The target is a DUF3768 domain-containing protein from Alphaproteobacteria.

Target sequence: MSKRTTGETALASRAEAIARLNDHLRTTGTGGAILITRNVKHITGFDADVLAAALAAYDEFGPGSDPYGERDFGTMTLWGYDLLWKIDYYDKDLKFGSDDPDNPAVTSRVLTVMLASDW

Starting nanobody (VHH), numbered sequentially along the chain: QVQLVETGGGLVQPGGSLRLSCTASGFDFDLYAMNWVRQAPGKGLEWLSGIDGIVLARYYADSVKGRFTISRDNAKNTLYLQMNSLQPDDTAVYFCAKGRPAFRWGRGSLEDLDYWGQGTQVTVSS

All structures and changes in binding described here came from prediction, not measurement.

The first variant carried Y59S in the binder's CDR2, where Tyr59 had rested against the target's Gly97. The calculation strongly disfavored it, and the starting design remained the current lead. No reliable binding pose emerged, perhaps because serine could not replace a broad ring lying against the exposed backbone of a glycine.

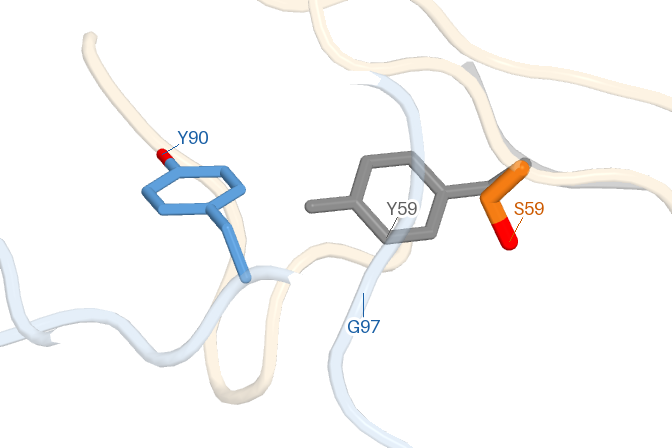
Y59S is shown near target Tyr90 and Gly97, with the old side chain gray, the new one orange and target residues blue. Dashes in these pictures mark polar contacts in a single prediction; the text follows the consensus of the predictions, so the two can differ.

P101G replaced a CDR3 proline that had touched the target's Met114 and Trp119. This edit was expected to hurt badly. The variant could not be placed with confidence; glycine probably both removed a nonpolar contact and loosened the loop.

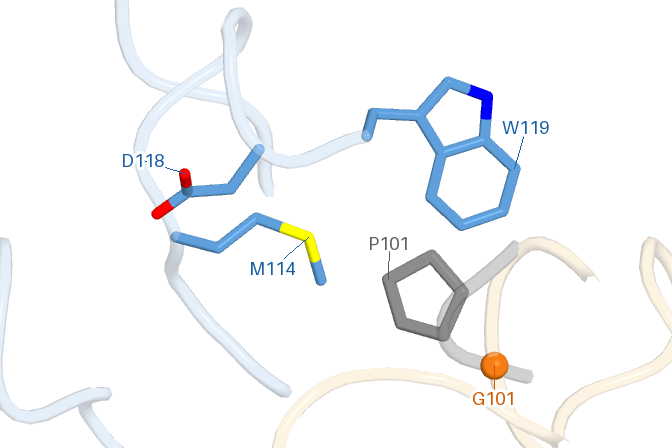
P101G is laid onto the earlier design's pose, beside target Met114, Asp118 and Trp119.

R100E reversed the charge of the neighboring binder residue, Arg100, which had lain against target Trp119. The modelled interaction became much weaker, with no dependable pose. A carboxylate may have been a poor partner for the tryptophan ring.

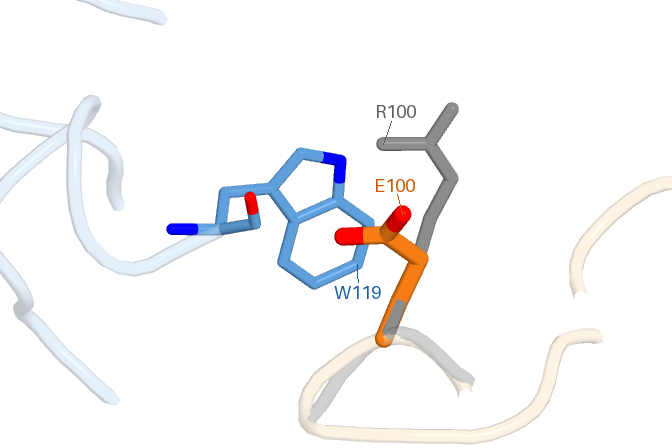
R100E is shown beside target Trp119.

In CDR2, I54L altered a residue in contact with the target's Tyr90 and Thr112. The variant was heavily disfavored by the calculation, and its binding geometry was uncertain. Since leucine matches isoleucine in size and differs in branching, the fit against these target strands probably depended on shape.

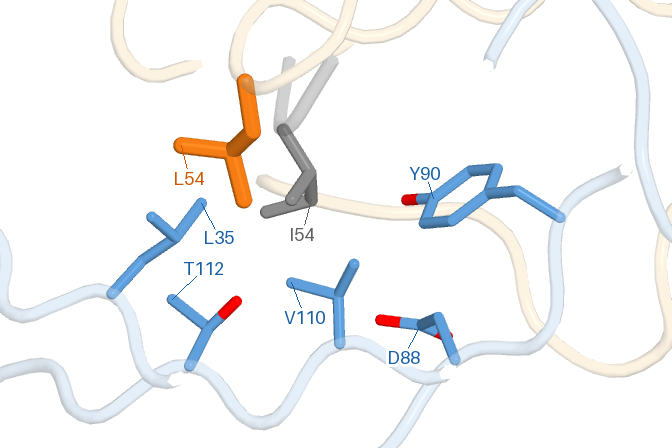
I54L is shown among target Leu35, Asp88, Tyr90, Val110 and Thr112.

Y32H changed a CDR1 tyrosine that had leaned on target Asp118 and hydrogen-bonded to its backbone. The modelled interaction got weaker. Histidine kept both contacts, and binder Leu31 gained one with target Arg38. However, binder Asp28 lost its salt bridge to that arginine, binder Pro101 its contact with target Met114, and binder Trp105 its hydrogen bond to target Glu70. The smaller ring may have shifted how the nanobody sat.

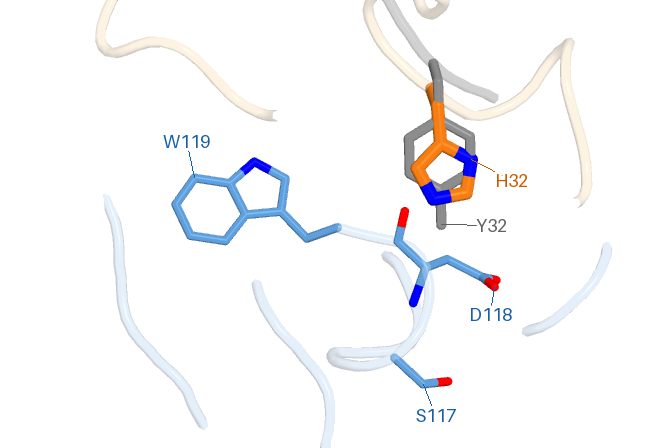
Y32H is shown with target Ser117, Asp118 and Trp119.

I54D put an acid in place of the binder isoleucine that met target Tyr90 and Thr112. It was expected to hurt severely, and no trustworthy pose resulted. Aspartate likely gave up nonpolar packing while bringing a negative charge near the target's Asp88.

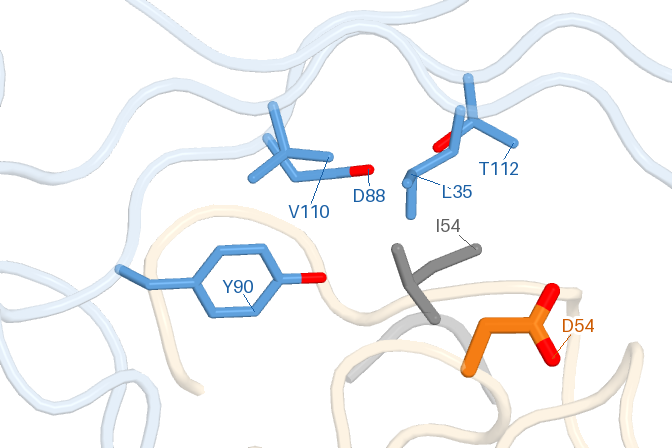
I54D is shown among target Leu35, Asp88, Tyr90, Val110 and Thr112.

R58V edited CDR2 at Arg58, which had touched target Phe96 and shared a backbone-to-backbone hydrogen bond with target Lys95. Predicted binding was essentially unchanged, and the edit was not kept. Valine preserved both contacts, suggesting that the positive charge was dispensable.

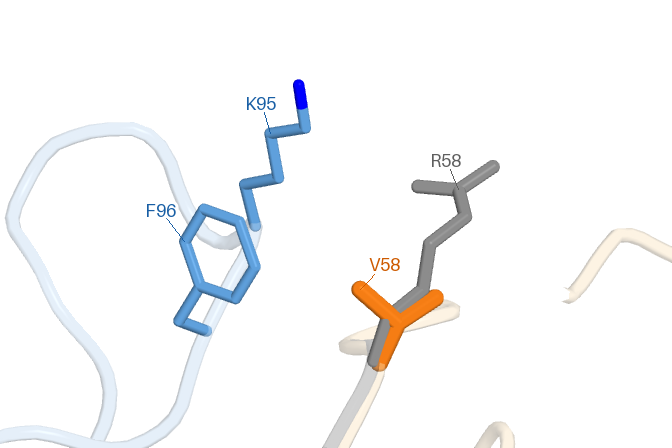
R58V is shown next to target Lys95 and Phe96.

V55Q replaced a CDR2 valine nestled against the target's Tyr90 and Leu94. The calculation disfavored it by a wide margin and left the pose unresolved. Glutamine was plausibly too long, and perhaps too polar, for this hydrophobic spot.

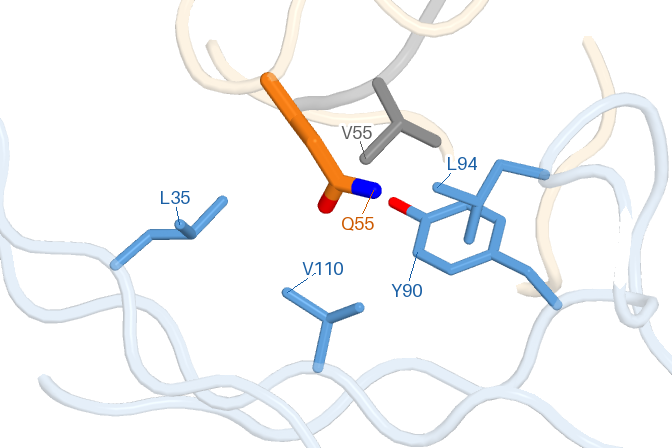
V55Q is shown with target Leu35, Tyr90, Leu94 and Val110.

P101H introduced an aromatic side chain where the binder's proline had met target Met114 and Trp119. The modelled interaction weakened sharply, without a credible pose. Taken with the glycine result, this pointed to a need for proline's compact ring or its restraint on the backbone.

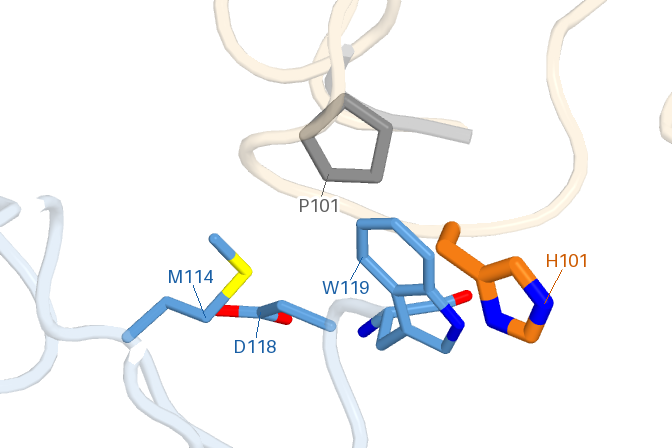
P101H is laid onto the earlier design's pose, near target Met114, Asp118 and Trp119.

V55I added a carbon to the binder valine that contacted target Tyr90 and Leu94. This was expected to hurt greatly. Isoleucine still touched both residues, so the contacts did not explain the loss, though a tight limit on size would fit the glutamine result too.

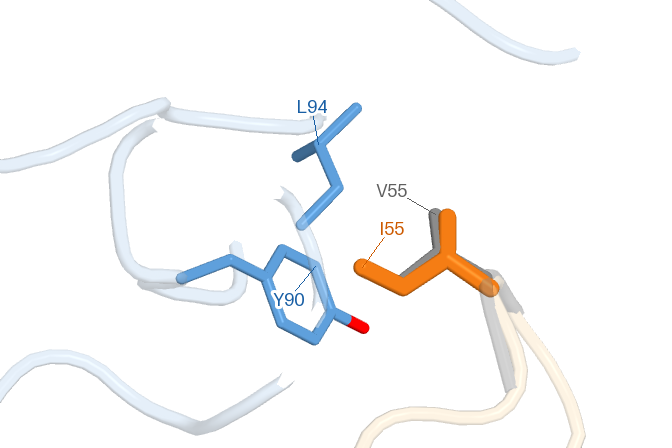
V55I is shown against target Tyr90 and Leu94.

R100P placed a proline in CDR3 where arginine had rested on target Trp119. The calculation showed no clear preference, so the starting design stayed the current lead. Proline maintained the tryptophan contact. The trouble with glutamate here had therefore probably come from adding an acid more than from removing arginine.

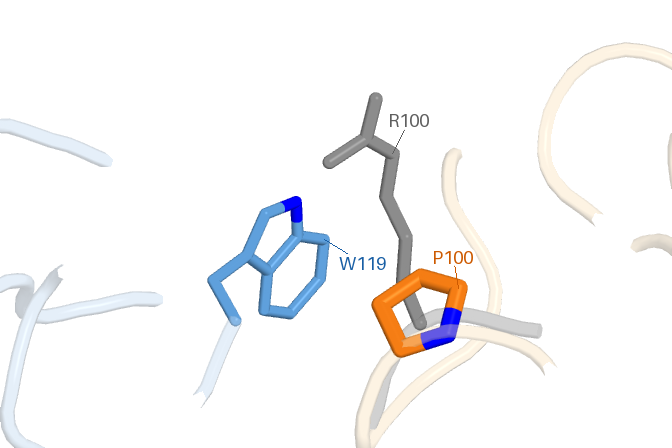
R100P is shown beside target Trp119.

In CDR1, D30E lengthened an acid that had formed a salt bridge with target Arg38. The modelled interaction held about level, and the edit was not carried forward. Glutamate retained the bridge. Elsewhere, binder Arg104 let go of target Tyr68 and Glu70, and binder Trp105 lost its hydrogen bond to the same glutamate, hinting that those contacts had contributed little as then arranged.

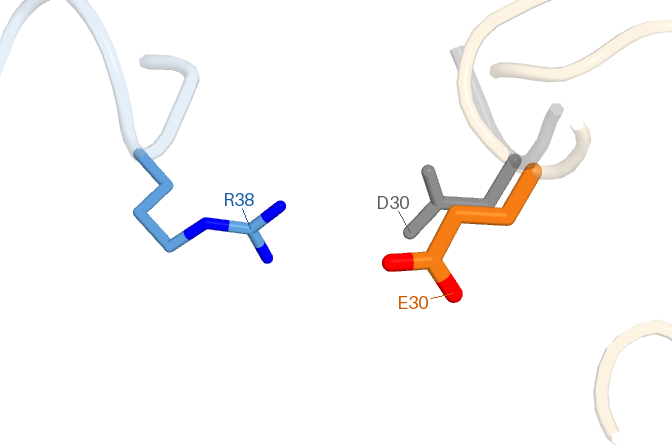
D30E is shown with target Arg38.

W105R exchanged a CDR3 tryptophan that had touched the target's Arg14, Ile18, Glu70, Tyr89 and Pro101, with a hydrogen bond to Glu70. The calculation favored this variant, which became the current lead. Arg105 lay against target Tyr68 and formed a salt bridge with target Glu70, while binder Arg104 lost its own bridge to that residue. A flexible, positive side chain apparently suited this acidic loop better than the bulky ring had, despite the ring's wider reach.

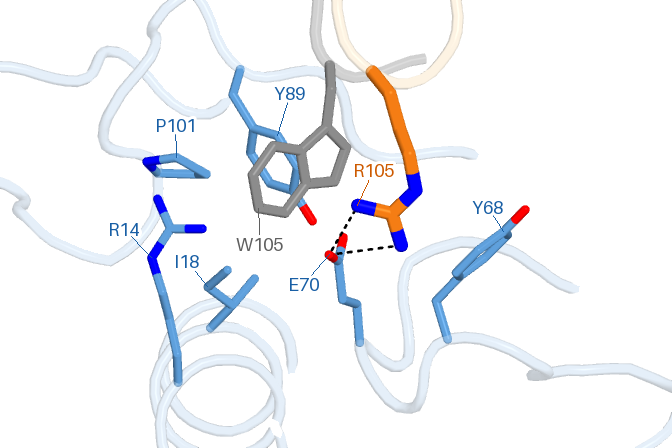
W105R is shown with target Arg14, Ile18, Tyr68, Glu70, Tyr89 and Pro101.

On that background, R58L replaced the CDR2 arginine that contacted target Phe96 and paired with the backbone of target Lys95. The modelled interaction got stronger, and the edit joined W105R in the current lead. Leucine kept both contacts and also packed against Lys95. It may have helped by offering more nonpolar reach than valine, which had removed the same charge without benefit, although in the earlier background.

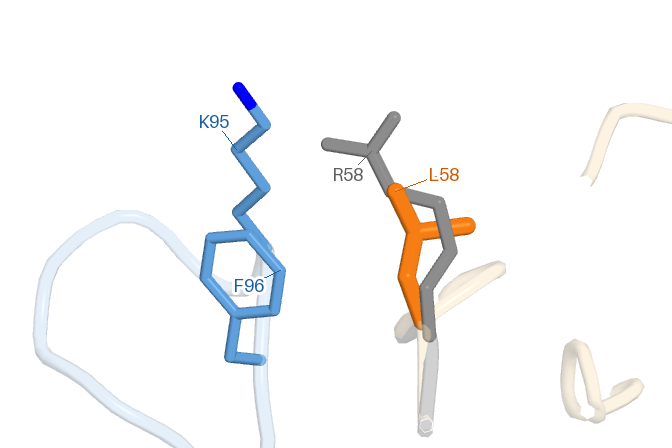
R58L is shown next to target Lys95 and Phe96.

D52N neutralized a CDR2 aspartate that had both touched and hydrogen-bonded to target Tyr90. It was strongly disfavored by the calculation. Asparagine kept the hydrogen bond but not the packing; binder Ile54 also parted from target Thr112, while binder Tyr60 reached target Phe96. The carboxylate may have been the better acceptor for the tyrosine hydroxyl, holding CDR2 in position.

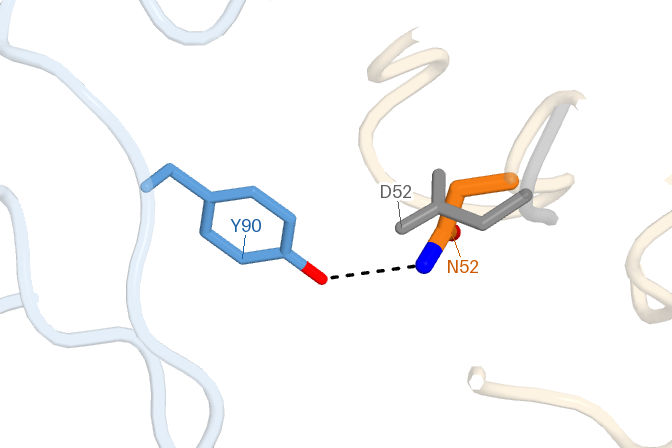
D52N is shown beside target Tyr90.

L58D swapped in an acid for the binder leucine lying along target Lys95 and Phe96. Relative to the current lead, the modelled interaction was far weaker, and no convincing pose was found. Arginine, valine and leucine could all present hydrocarbon to the phenylalanine, which the short, charged aspartate presumably could not.

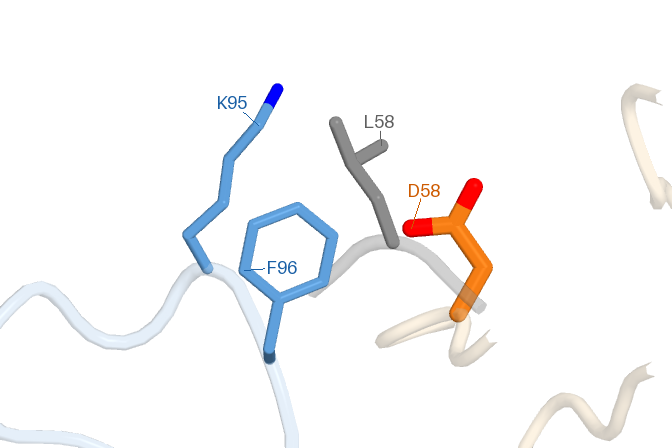
L58D is shown with target Lys95 and Phe96.

Y59L substituted an aliphatic side chain for the binder tyrosine on target Gly97. The edit was expected to hurt considerably. Leucine made no consistent contact with the target. Together with the serine result, this suggested that the position needed the reach or flat face of the ring.

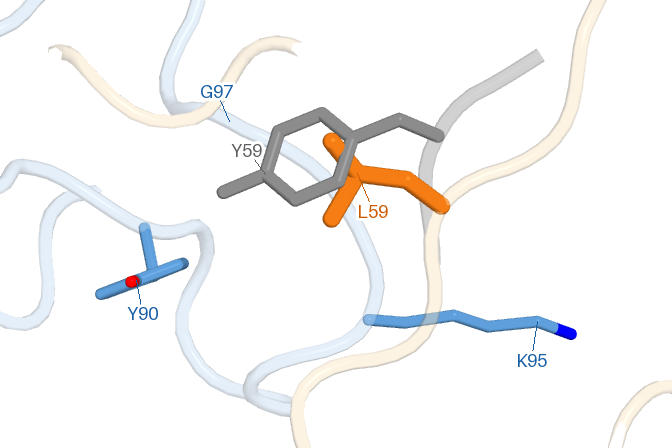
Y59L is shown near target Tyr90, Lys95 and Gly97.

V55I was then made in the current lead, again at the valine touching target Tyr90 and Leu94. The calculation heavily disfavored it. Isoleucine held both contacts, and binder Arg104 gained a salt bridge to target Asp72 and a contact with target Phe73. However, binder Asp52 no longer packed against target Tyr90, nor binder Ala57 against target Phe96. The extra bulk may have nudged neighboring CDR2 residues off the surface.

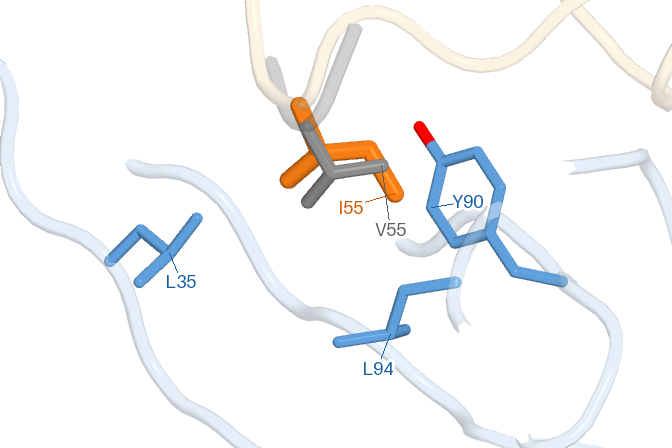
V55I is shown among target Leu35, Tyr90 and Leu94.

The best design overall combined W105R and R58L. It was predicted to bind far better than the starting nanobody, and its interface was modelled with confidence.

Final sequence: QVQLVETGGGLVQPGGSLRLSCTASGFDFDLYAMNWVRQAPGKGLEWLSGIDGIVLALYYADSVKGRFTISRDNAKNTLYLQMNSLQPDDTAVYFCAKGRPAFRRGRGSLEDLDYWGQGTQVTVSS

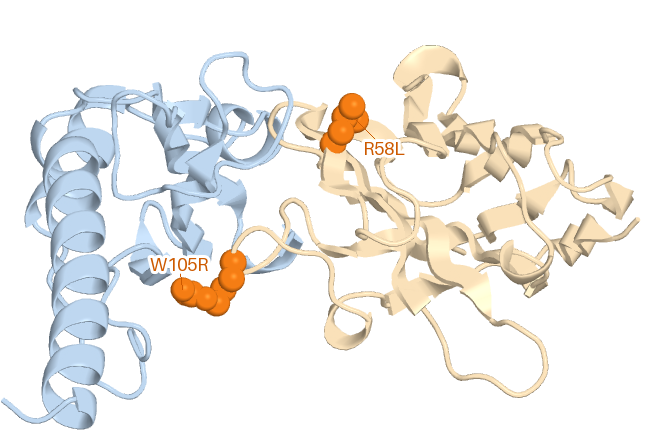
The whole final complex is shown with the target pale blue, the binder pale orange and the side chains that differ from the start as orange spheres.

The predictions favored a binder whose CDR2 fitted closely around target Tyr90 and the loop from Leu94 to Gly97. On the binder, that meant an acid at 52, isoleucine at 54, a small valine at 55 and tyrosine at 59, with Ala57 also in contact. Position 58 needed nonpolar surface alongside its backbone hydrogen bond, and leucine did best of the residues tried. In CDR3, the calculation preferred proline at 101 against target Met114 and Trp119, and arginine at 105 against target Tyr68 and Glu70, while position 100 accepted arginine or proline. In CDR1, it preferred tyrosine to histidine at 32, facing target Asp118. Binder acids at 28 and 30 paired with target Arg38, and either aspartate or glutamate served at 30.

The predictions argued against acids at binder positions 54, 58 and 100, larger side chains at 55, and the loss of the binder's Tyr59 or Pro101. Chemical similarity offered little safety near target Tyr90, where I54L, V55I and D52N were each expected to weaken binding greatly.